The target is a DUF4162 domain-containing protein from an unclassified Geomicrobium.

Target sequence: MNNGQQVAYGSLQQIKAAYRSRTIRIKADFSLDYLLTLNGVIDVQEEAHETRVVVQTEAIVNAVFEALHNKGNVQLFAVEEPTLHDIFIDKAGSAHA

Starting nanobody, numbered sequentially: QVQLVESGGGLVQAGGSLRLSCAASGSNFKDRNMGWYRQAPGKERELVAAIKSNGKTVYADSVKGRFTISRDNAKNTVYLQMNSLKPEDTAVYYCNFVERLRGLSIPGAILYWGKGTPVTVSS

Modelled complex:
């Protein structure tokens, strides 16, 4: 049974915050961990072929881009936003069986 | 659901040390990134230190060499060892837990915060 334990993470404010956030896909030849020190960067996660950087709002994206300057080669910089489906998945995450 | 409980704050003289702890309940932290943030009155909450699931660490410049973040995955606990404390380290310290939203068409993340533990460093 799932009564929205993912909703219990979050107040309505946390759900709204997730919707405002942006995920930036970056492929670079240098470590991106330092981006966590930028205001508004909330996660830096290495994946197999790229790093995903999550920022609080779209306004932070430019700061991330500027922080890549003079650090090395950047092969990919692509900004994604969550869909409404993504935001509501926790509320409907009950019973698949 | 995740609850985060910070402890170990208090009043300490400049030059002293404190060790903060953050215990999580009802979660499995081993695959997740954790961090410590702080907020002084009238200021924005800022990163102090982060520790990734792979053990890599990140520190704010203002604390490098003085603070050490560590984790104990068996206890679902993150620590912040704070040495050589200065009055400007005075703040409420918050633990955070990053939940990655997996299984989504565009994965993202959300933050969970503890209630905070106050640290006062007197001169």
């Amino acid at each position: 049974m799932n009564n929205g334990q993912q909703v219990a993470y979050g107040s309505l404010q946390q759900i709204k915050a997730a919707y405002r956030s942006r995920t930036i896909r970056i492929k670079a030849d240098f470590s991106l961990d330092y981006l966590l020190t930028l205001n508004g960067v909330i996660d830096v996660q290495e994946e197999a072929h790229e790093t995903r950087v999550v920022v609080q709002t779209e306004a932070i994206v430019n700061a991330v881009f500027e922080a890549l300057h003079n650090k090395g080669n950047v092969q990919l910089f692509a900004v994604e936003e969550p869909t409404l489906h993504d935001i509501f998945i926790d509320k409907a995450g009950s019973a698949h069986a | 659901q995740v609850q985060l409980v910070e402890s170990g704050g208090g009043l300490v003289q400049a030059g002293g040390s404190l060790r903060l702890s953050c215990a999580a309940s009802g979660s499995n932290f081993k695959d997740r990134n954790m961090g410590w943030y702080r907020q002084a009155p009238g200021k924005e909450r800022e990163l102090v230190a982060a520790i990734k699931s792979n053990g890599k660490t990140v520190y704010a410049d203002s604390v490098k060499g003085r603070f050490t973040i560590s984790r104990d995955n068996a206890k679902n606990t993150v620590y912040l060892q704070m040495n050589s404390l200065k009055p400007e380290d005075t703040a409420v310290y918050y633990c955070n837990f990053v939940e990655r939203l997996r299984g989504l068409s565009i994965p993202g993340a959300i933050l969970y915060w503890g209630k905070g533990t106050p640290v006062t460093v007197s001169s």

Structures and effects alike are computational: a prediction, not an assay, decides each outcome.

## Mutant 1: positions 52 and 102

With p.Lys52Arg + p.Arg102Gly, the binder's predicted affinity falls. In CDR2, Arg52 keeps lysine's salt bridge to target Asp33 and hydrogen bond to the target's Val44 backbone, and also reaches target Glu46. In CDR3, Gly102 trades a salt bridge with target Glu47 for a backbone hydrogen bond to target Asp90. The pose shifts and binder Asn33 releases target Gln45, so the losses may outweigh the new bonds.

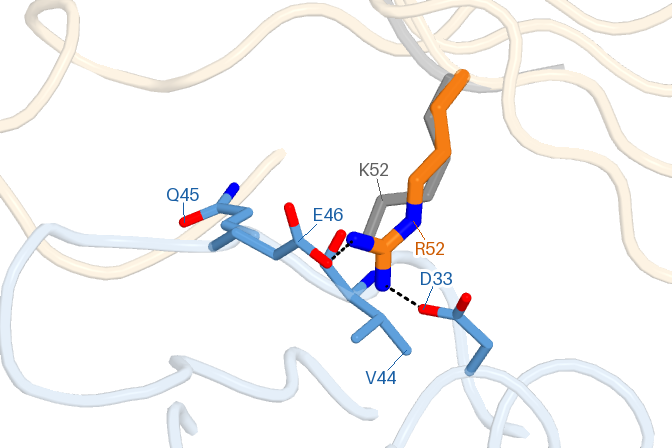
The p.Lys52Arg swap, old side chain gray and new orange, with target Asp33, Val44, Gln45 and Glu46 in blue. Here and below, any dashes link polar atoms that lie close in one sampled model; only those that persist from model to model count as bonds in the text.

## Mutant 2: positions 52 and 102

The forecast is that p.Lys52Val + p.Arg102Thr greatly weakens binding. Neither short, uncharged side chain can reproduce the original salt bridges to target Asp33 and Glu47. No reliable complex emerges, so the new contacts are unknown.

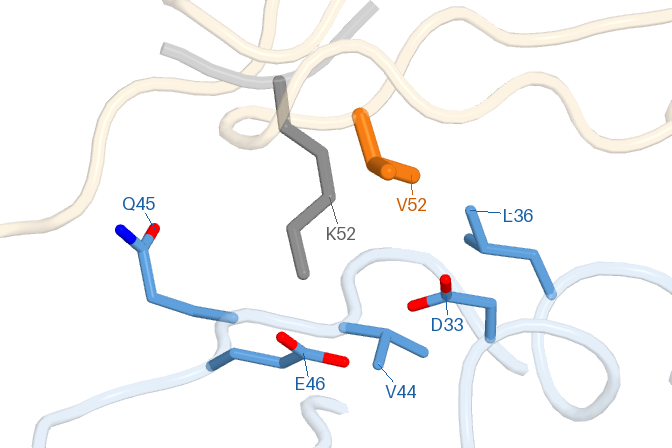
The p.Lys52Val swap with target Asp33, Leu36 and Val44.

## Mutant 3: positions 52 and 56

Should the binder carry p.Lys52Trp + p.Lys56Arg, its affinity is predicted to rise. Trp52 retains the bond to the target's Val44 backbone and lays its ring against target Asp33, Leu36 and Val44. Nearby in CDR2, Arg56 bridges both target Asp33 and Glu46, where lysine reached only Glu46. The swaps appear complementary, one covering surface while the other takes over the charge pairing. This becomes the working design.

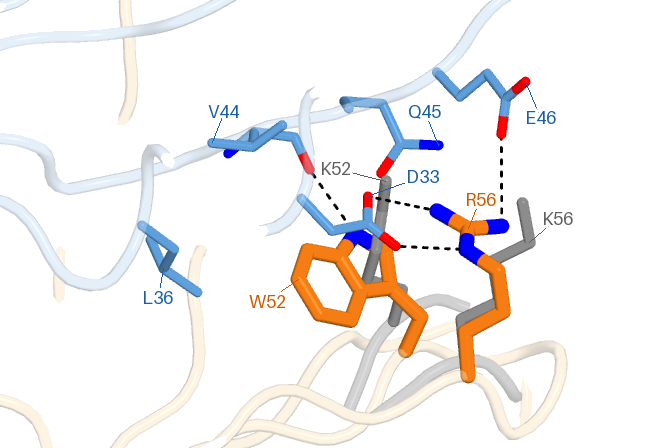
The p.Lys52Trp + p.Lys56Arg swaps with target Asp33, Leu36, Val44 and Glu46.

## Mutant 4: positions 103 and 111

One would expect the p.Gly103His + p.Leu111Gln variant to bind more tightly than the working design. In CDR3, Gln111 rests against target Ile42 as leucine did and adds a backbone hydrogen bond to target Gln14. Gly103 only grazed target Asp90, and His103 finds no steady partner here. Binder Ile106 gains contact with target Tyr19 while binder Pro107 loses its packing, so the benefit may involve the wider loop. Both swaps are kept.

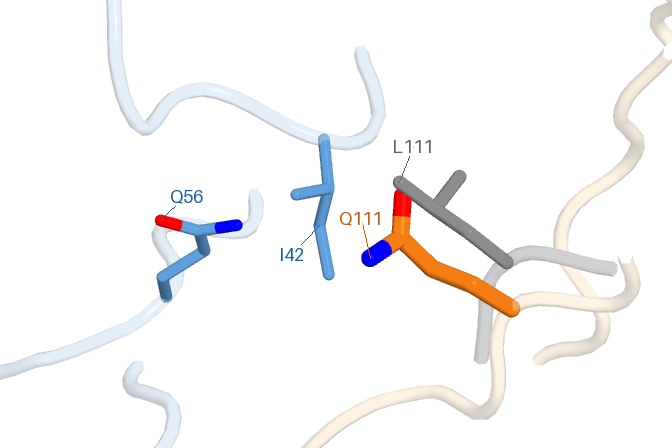
The p.Leu111Gln swap with target Ile42 and Gln56.

## Mutant 5: positions 28, 32, 33 and 106

Introducing p.Asn28Ile + p.Arg32Asn + p.Asn33Thr + p.Ile106Pro produces tighter predicted binding. In CDR1, positions 28 and 32 make no steady contact before or after, while Thr33 hydrogen-bonds to target Asp43 in place of asparagine's bond to Gln45. The pose shifts, and CDR3 position 106 leaves target Ala18 and Tyr19 for Glu80, Glu81 and Pro82, where proline's rigidity may steady the loop. Binder Trp52 also gains a bond to target Asp43, although Gln111 loses its backbone bond. No swap can be credited alone, and all four join the working design.

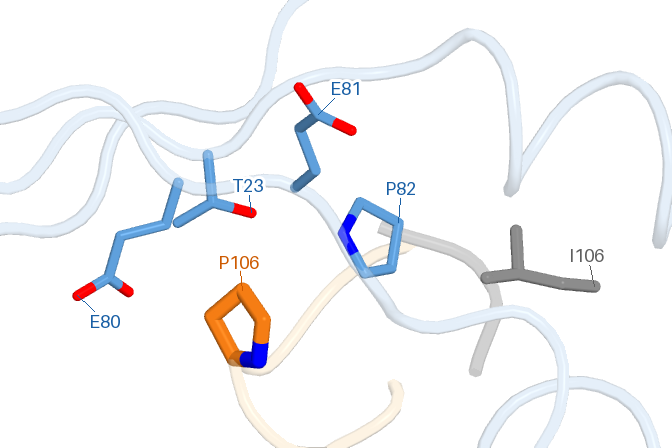
The p.Ile106Pro swap with target Glu80, Glu81 and Pro82, the old binder laid onto the new pose.

## Mutant 6: positions 100, 101, 104 and 106

The p.Arg100Leu + p.Leu101His + p.Leu104Pro + p.Pro106Ser variant's affinity is estimated to be close to the working design's. Leu100 leans on target Gln45 as arginine did, and His101 loses only a glancing contact. Pro104 abandons target Asp86 and Asp90, while Ser106 exchanges proline's packing for a backbone hydrogen bond to target Asp86. The pose shifts, suggesting that this part of CDR3 has alternative fits. None is kept.

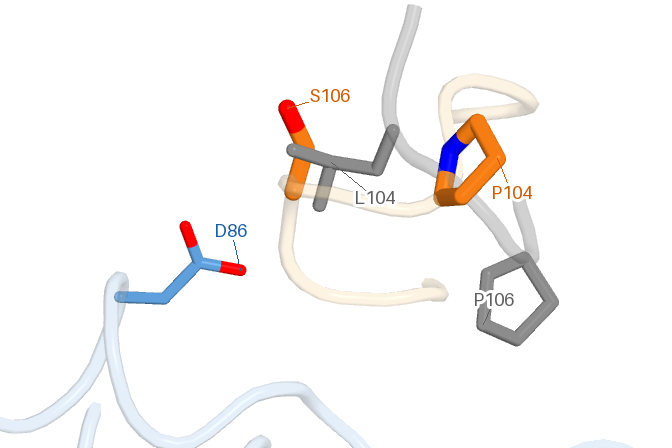
The p.Pro106Ser + p.Leu104Pro swaps with target Asp86, the old binder laid onto the new pose.

## Mutant 7: positions 29 and 104

With p.Phe29Ser + p.Leu104Trp, predicted affinity stays about where it was. CDR1 position 29 has no steady target contact in either form. Trp104 keeps leucine's contact with target Asp86 and exchanges target Asp90 for Ala18, apparently an even trade. The working design stands.

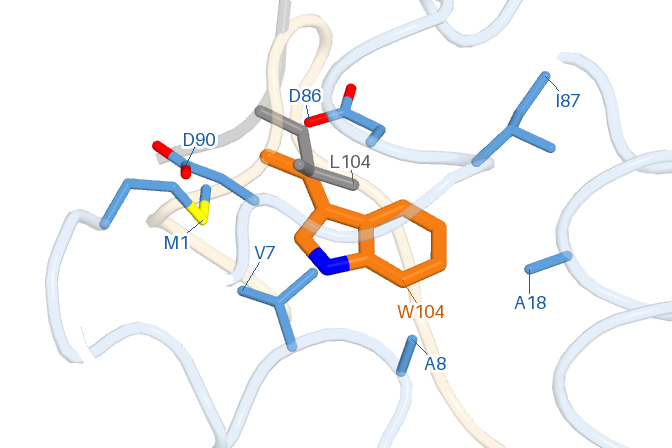
The p.Leu104Trp swap with target Ala18, Asp86, Ile87 and Asp90.

## Mutant 8: positions 104 and 105

The expectation is that p.Leu104Trp + p.Ser105Pro leaves binding essentially unchanged. This time Trp104 has no steady partner, and Pro105 brushes target Thr83 much as serine did. Leucine's packing against target Asp86 and Asp90 therefore seems dispensable. Neither swap is adopted.

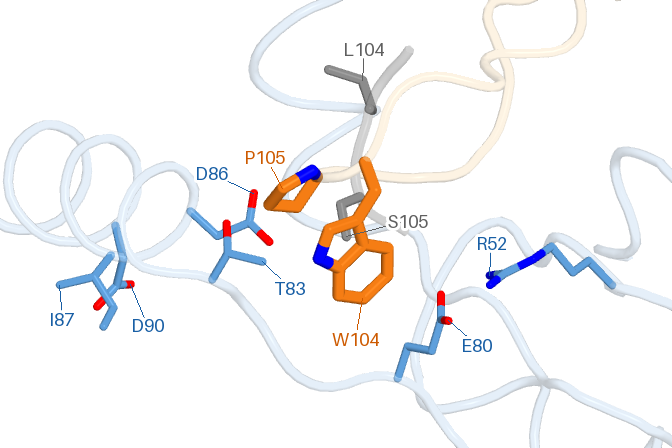
The p.Leu104Trp + p.Ser105Pro swaps with target Thr83, Asp86 and Asp90.

## Mutant 9: positions 50 and 100

Should the binder carry p.Ala50Arg + p.Arg100Lys, its predicted affinity drops sharply. Lys100 preserves the contact with target Gln45. In CDR2, Ala50 only skimmed target Leu36, whereas Arg50 presses on it, bonds to the target's Ile42 backbone and pairs with target Asp43. Yet binder Pro106 loses target Pro82, and binder Gly108 loses its backbone bond to target Gln45. Bulk at position 50 may disturb the surrounding fit despite attractive local contacts. The mutant is set aside.

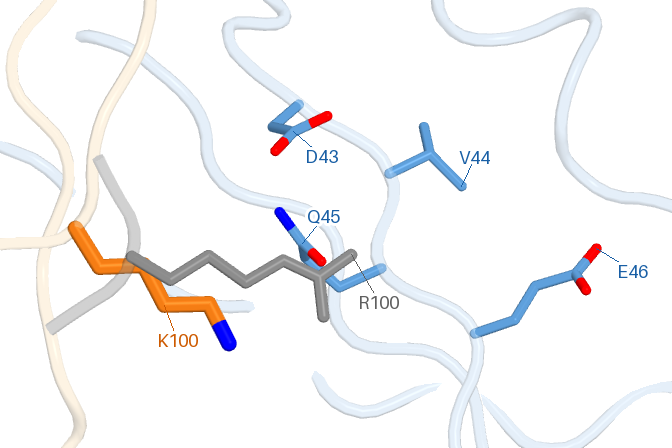
The p.Arg100Lys swap with target Asp43, Val44, Gln45 and Glu46.

## Mutant 10: positions 50 and 56

One would expect the p.Ala50Leu + p.Arg56Lys variant to bind far more weakly. Leu50 sits more fully against target Leu36, but Lys56 holds only target Asp33, releasing Glu46. Binder Thr33 and Trp52 both lose their hydrogen bonds to target Asp43, and a new salt bridge from binder Glu99 to target Lys91 apparently cannot compensate. Crowding and poorer charge pairing may both contribute.

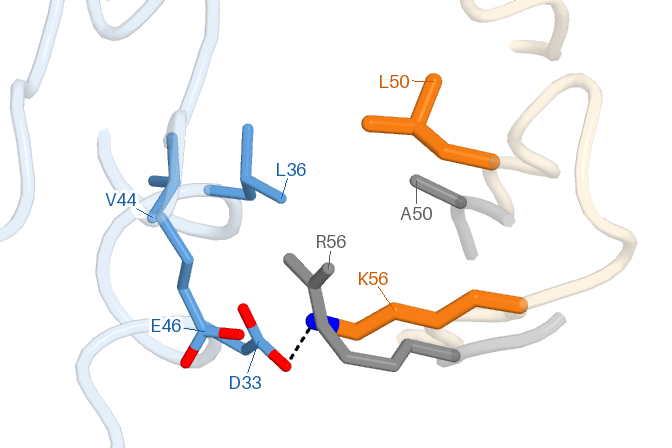
The p.Arg56Lys + p.Ala50Leu swaps with target Asp33, Leu36, Val44 and Glu46.

## Mutant 11: positions 50, 52, 98 and 105

Combining p.Ala50Asp + p.Trp52Asn + p.Val98His + p.Ser105Asn produces much looser predicted binding. The complex is too uncertain for contacts to be read. Plausibly, Asp50 brings negative charge to an acidic face, Asn52 cannot cover what tryptophan did, and His98 disrupts valine's fit against target Ile42 and Asp43. Ser105 had little contact to lose.

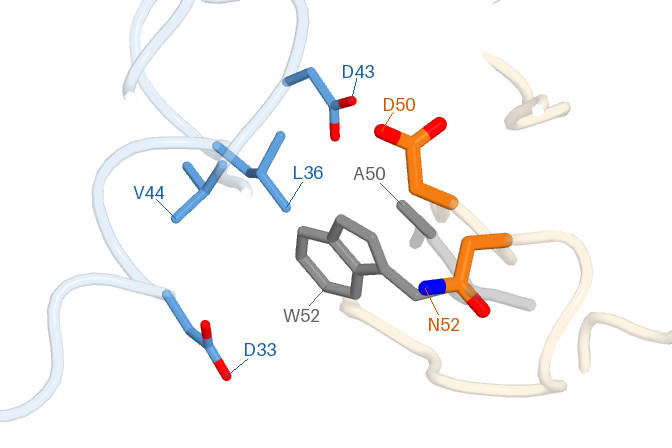
The p.Trp52Asn + p.Ala50Asp swaps with target Asp33, Leu36, Asp43 and Val44.

## Mutant 12: positions 29 and 105

The p.Phe29Ser + p.Ser105Pro variant's affinity is estimated to be near the working design's. Position 29 again lacks a steady partner, and Pro105, like serine, just grazes target Asp86. Both positions look peripheral, and neither swap is kept.

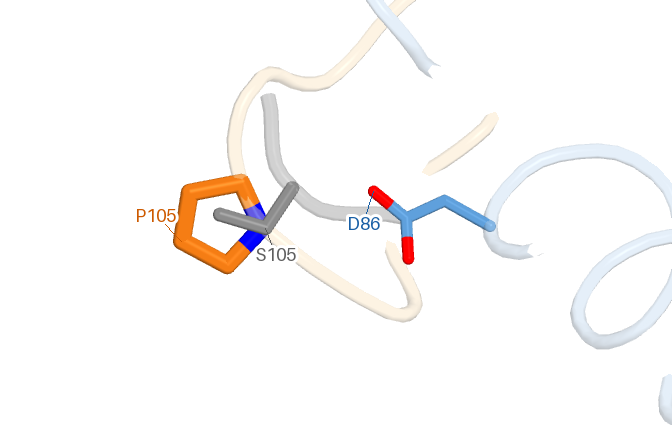
The p.Ser105Pro swap with target Asp86.

## Mutant 13: positions 56 and 105

With p.Arg56Pro + p.Ser105Lys, predicted affinity falls. Pro56 forfeits the salt bridges to target Asp33 and Glu46, leaving only a light touch on Asp33. Lys105 finds no steady partner, but serine contributed little, so the lost CDR2 charge is the likelier cause.

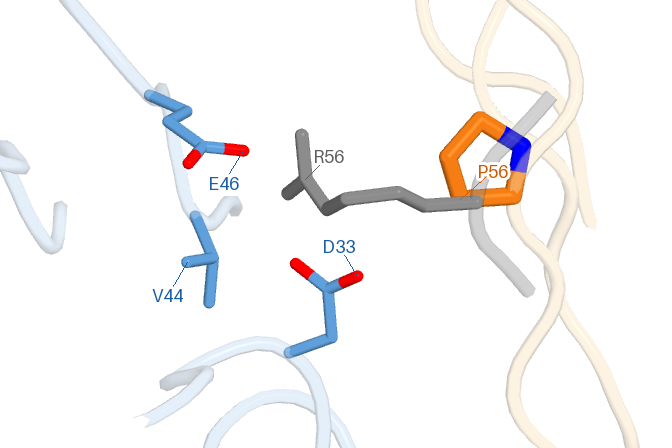
The p.Arg56Pro swap with target Asp33, Val44 and Glu46.

## Mutant 14: positions 52, 56, 104 and 107

The prediction is that p.Trp52Lys + p.Arg56Lys + p.Leu104Tyr + p.Pro107Ala weakens binding. Both lysines form salt bridges, but Lys52 lacks tryptophan's broad packing and its bond to target Asp43. Tyr104 makes no steady contact, and Ala107 leaves target Thr23 and Arg52 for Ile87. The result suggests that charge alone cannot replace the ring, though the CDR3 swaps may share responsibility.

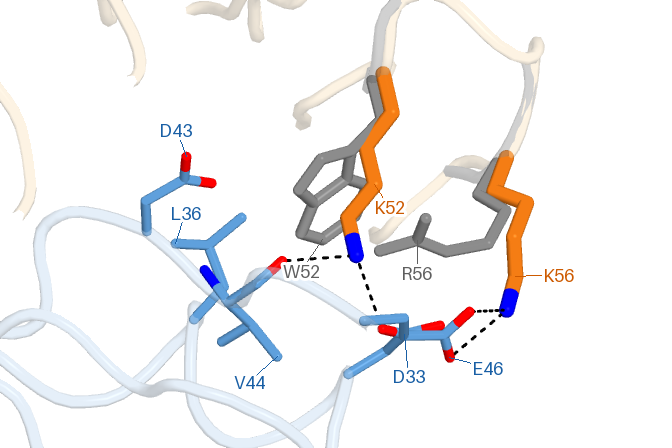
The p.Trp52Lys + p.Arg56Lys swaps with target Asp33, Leu36, Asp43, Val44 and Glu46.

## Mutant 15: positions 101 and 103

Should the binder carry p.Leu101Lys + p.His103Lys, its affinity is expected to hold roughly steady. In the working design, Leu101 skims target Asp90 and His103 now hydrogen-bonds to it. Both lysines merely brush that aspartate, so nearby positive charge yields no salt bridge, and the histidine bond seems expendable. The swaps are not adopted.

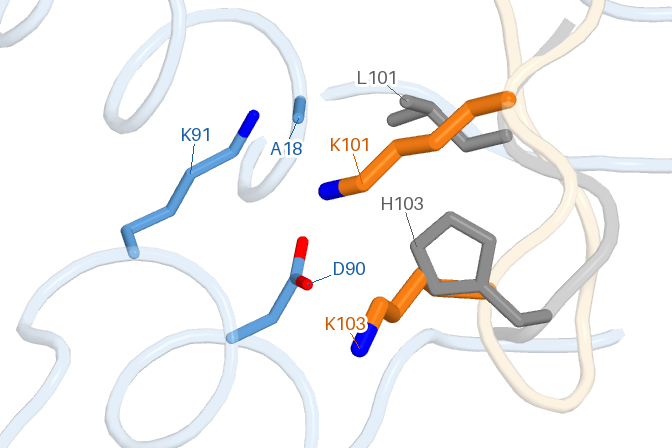
The p.His103Lys + p.Leu101Lys swaps with target Ala18, Asp90 and Lys91.

## Mutant 16: positions 50 and 59

One would expect the p.Ala50Lys + p.Tyr59Asn variant to bind much more weakly. Lys50 meets target Leu36 and bonds to the target's Ile42 backbone, while Asn59 in CDR2 loses tyrosine's faint contact with target Thr37. Binder Thr33, Gly108 and Ala109 release target Asp43, Gln45 and Val54, respectively. Again, a longer side chain at 50 seems to unseat other contacts.

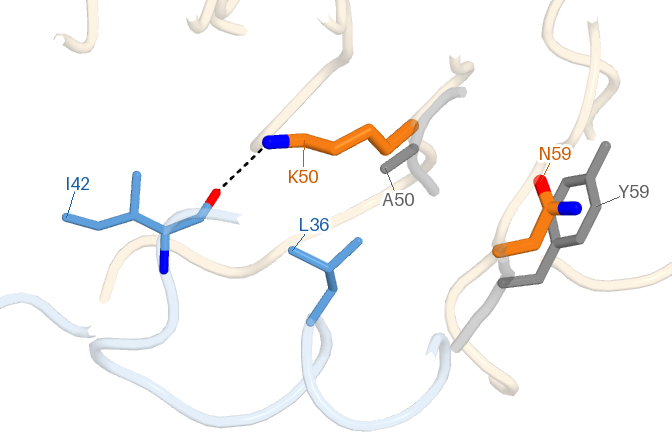
The p.Ala50Lys + p.Tyr59Asn swaps with target Leu36 and Ile42.

## Mutant 17: positions 50 and 104

Introducing p.Ala50Phe + p.Leu104Arg produces looser predicted binding. Phe50 lies against target Leu36, and Arg104 leaves target Asp86 but forms a salt bridge with Asp90. Binder Thr33 loses its bond to target Asp43, and Trp52 its packing on target Val44. Since position 104 tolerates other swaps, crowding at 50 is the likelier explanation.

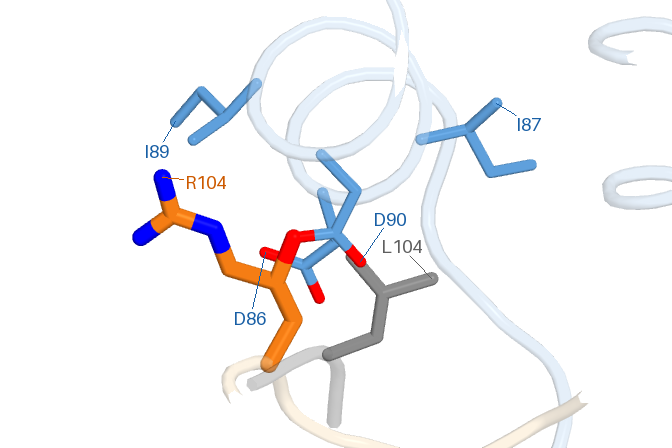
The p.Leu104Arg swap with target Asp86, Ile87, Ile89 and Asp90.

## What the target asks of a binder

The best design is mutant 5, which includes the swaps of mutants 3 and 4 and is predicted to bind far better than the starting nanobody.

Final sequence: QVQLVESGGGLVQAGGSLRLSCAASGSIFKDNTMGWYRQAPGKERELVAAIWSNGRTVYADSVKGRFTISRDNAKNTVYLQMNSLKPEDTAVYYCNFVERLRHLSPPGAIQYWGKGTPVTVSS

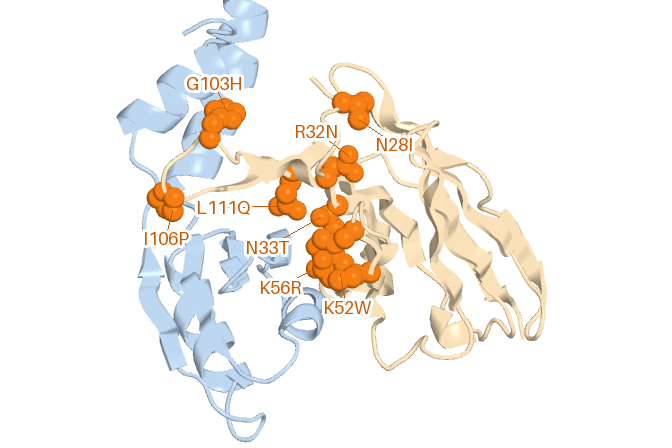
The final complex, target pale blue and binder pale orange, with side chains that differ from the start as orange spheres.

The predictions favor a close fit to the target's Ile42 to Glu46 strand and the helix bearing Asp33 and Leu36. On the binder, this means a broad, hydrogen-bonding aromatic at 52, arginine at 56 to span both acids, and a small hydrogen-bond donor such as Thr33 facing target Asp43. Binder Leu47, Val58, Val98 and Ala109 supply nonpolar packing, though their individual importance is untested. Pro106 and Gln111 arrive with predicted gains, but position 106 can vary, and CDR3 positions 100, 101 and 103 to 105 appear permissive.

The predictions disfavor short side chains at 52, loss of positive charge at 56, and anything larger than alanine at 50. Every replacement of Ala50 fares worse, although each comes with other swaps. An added salt bridge appears to be worth little when it comes at the expense of the fit along the target's strand.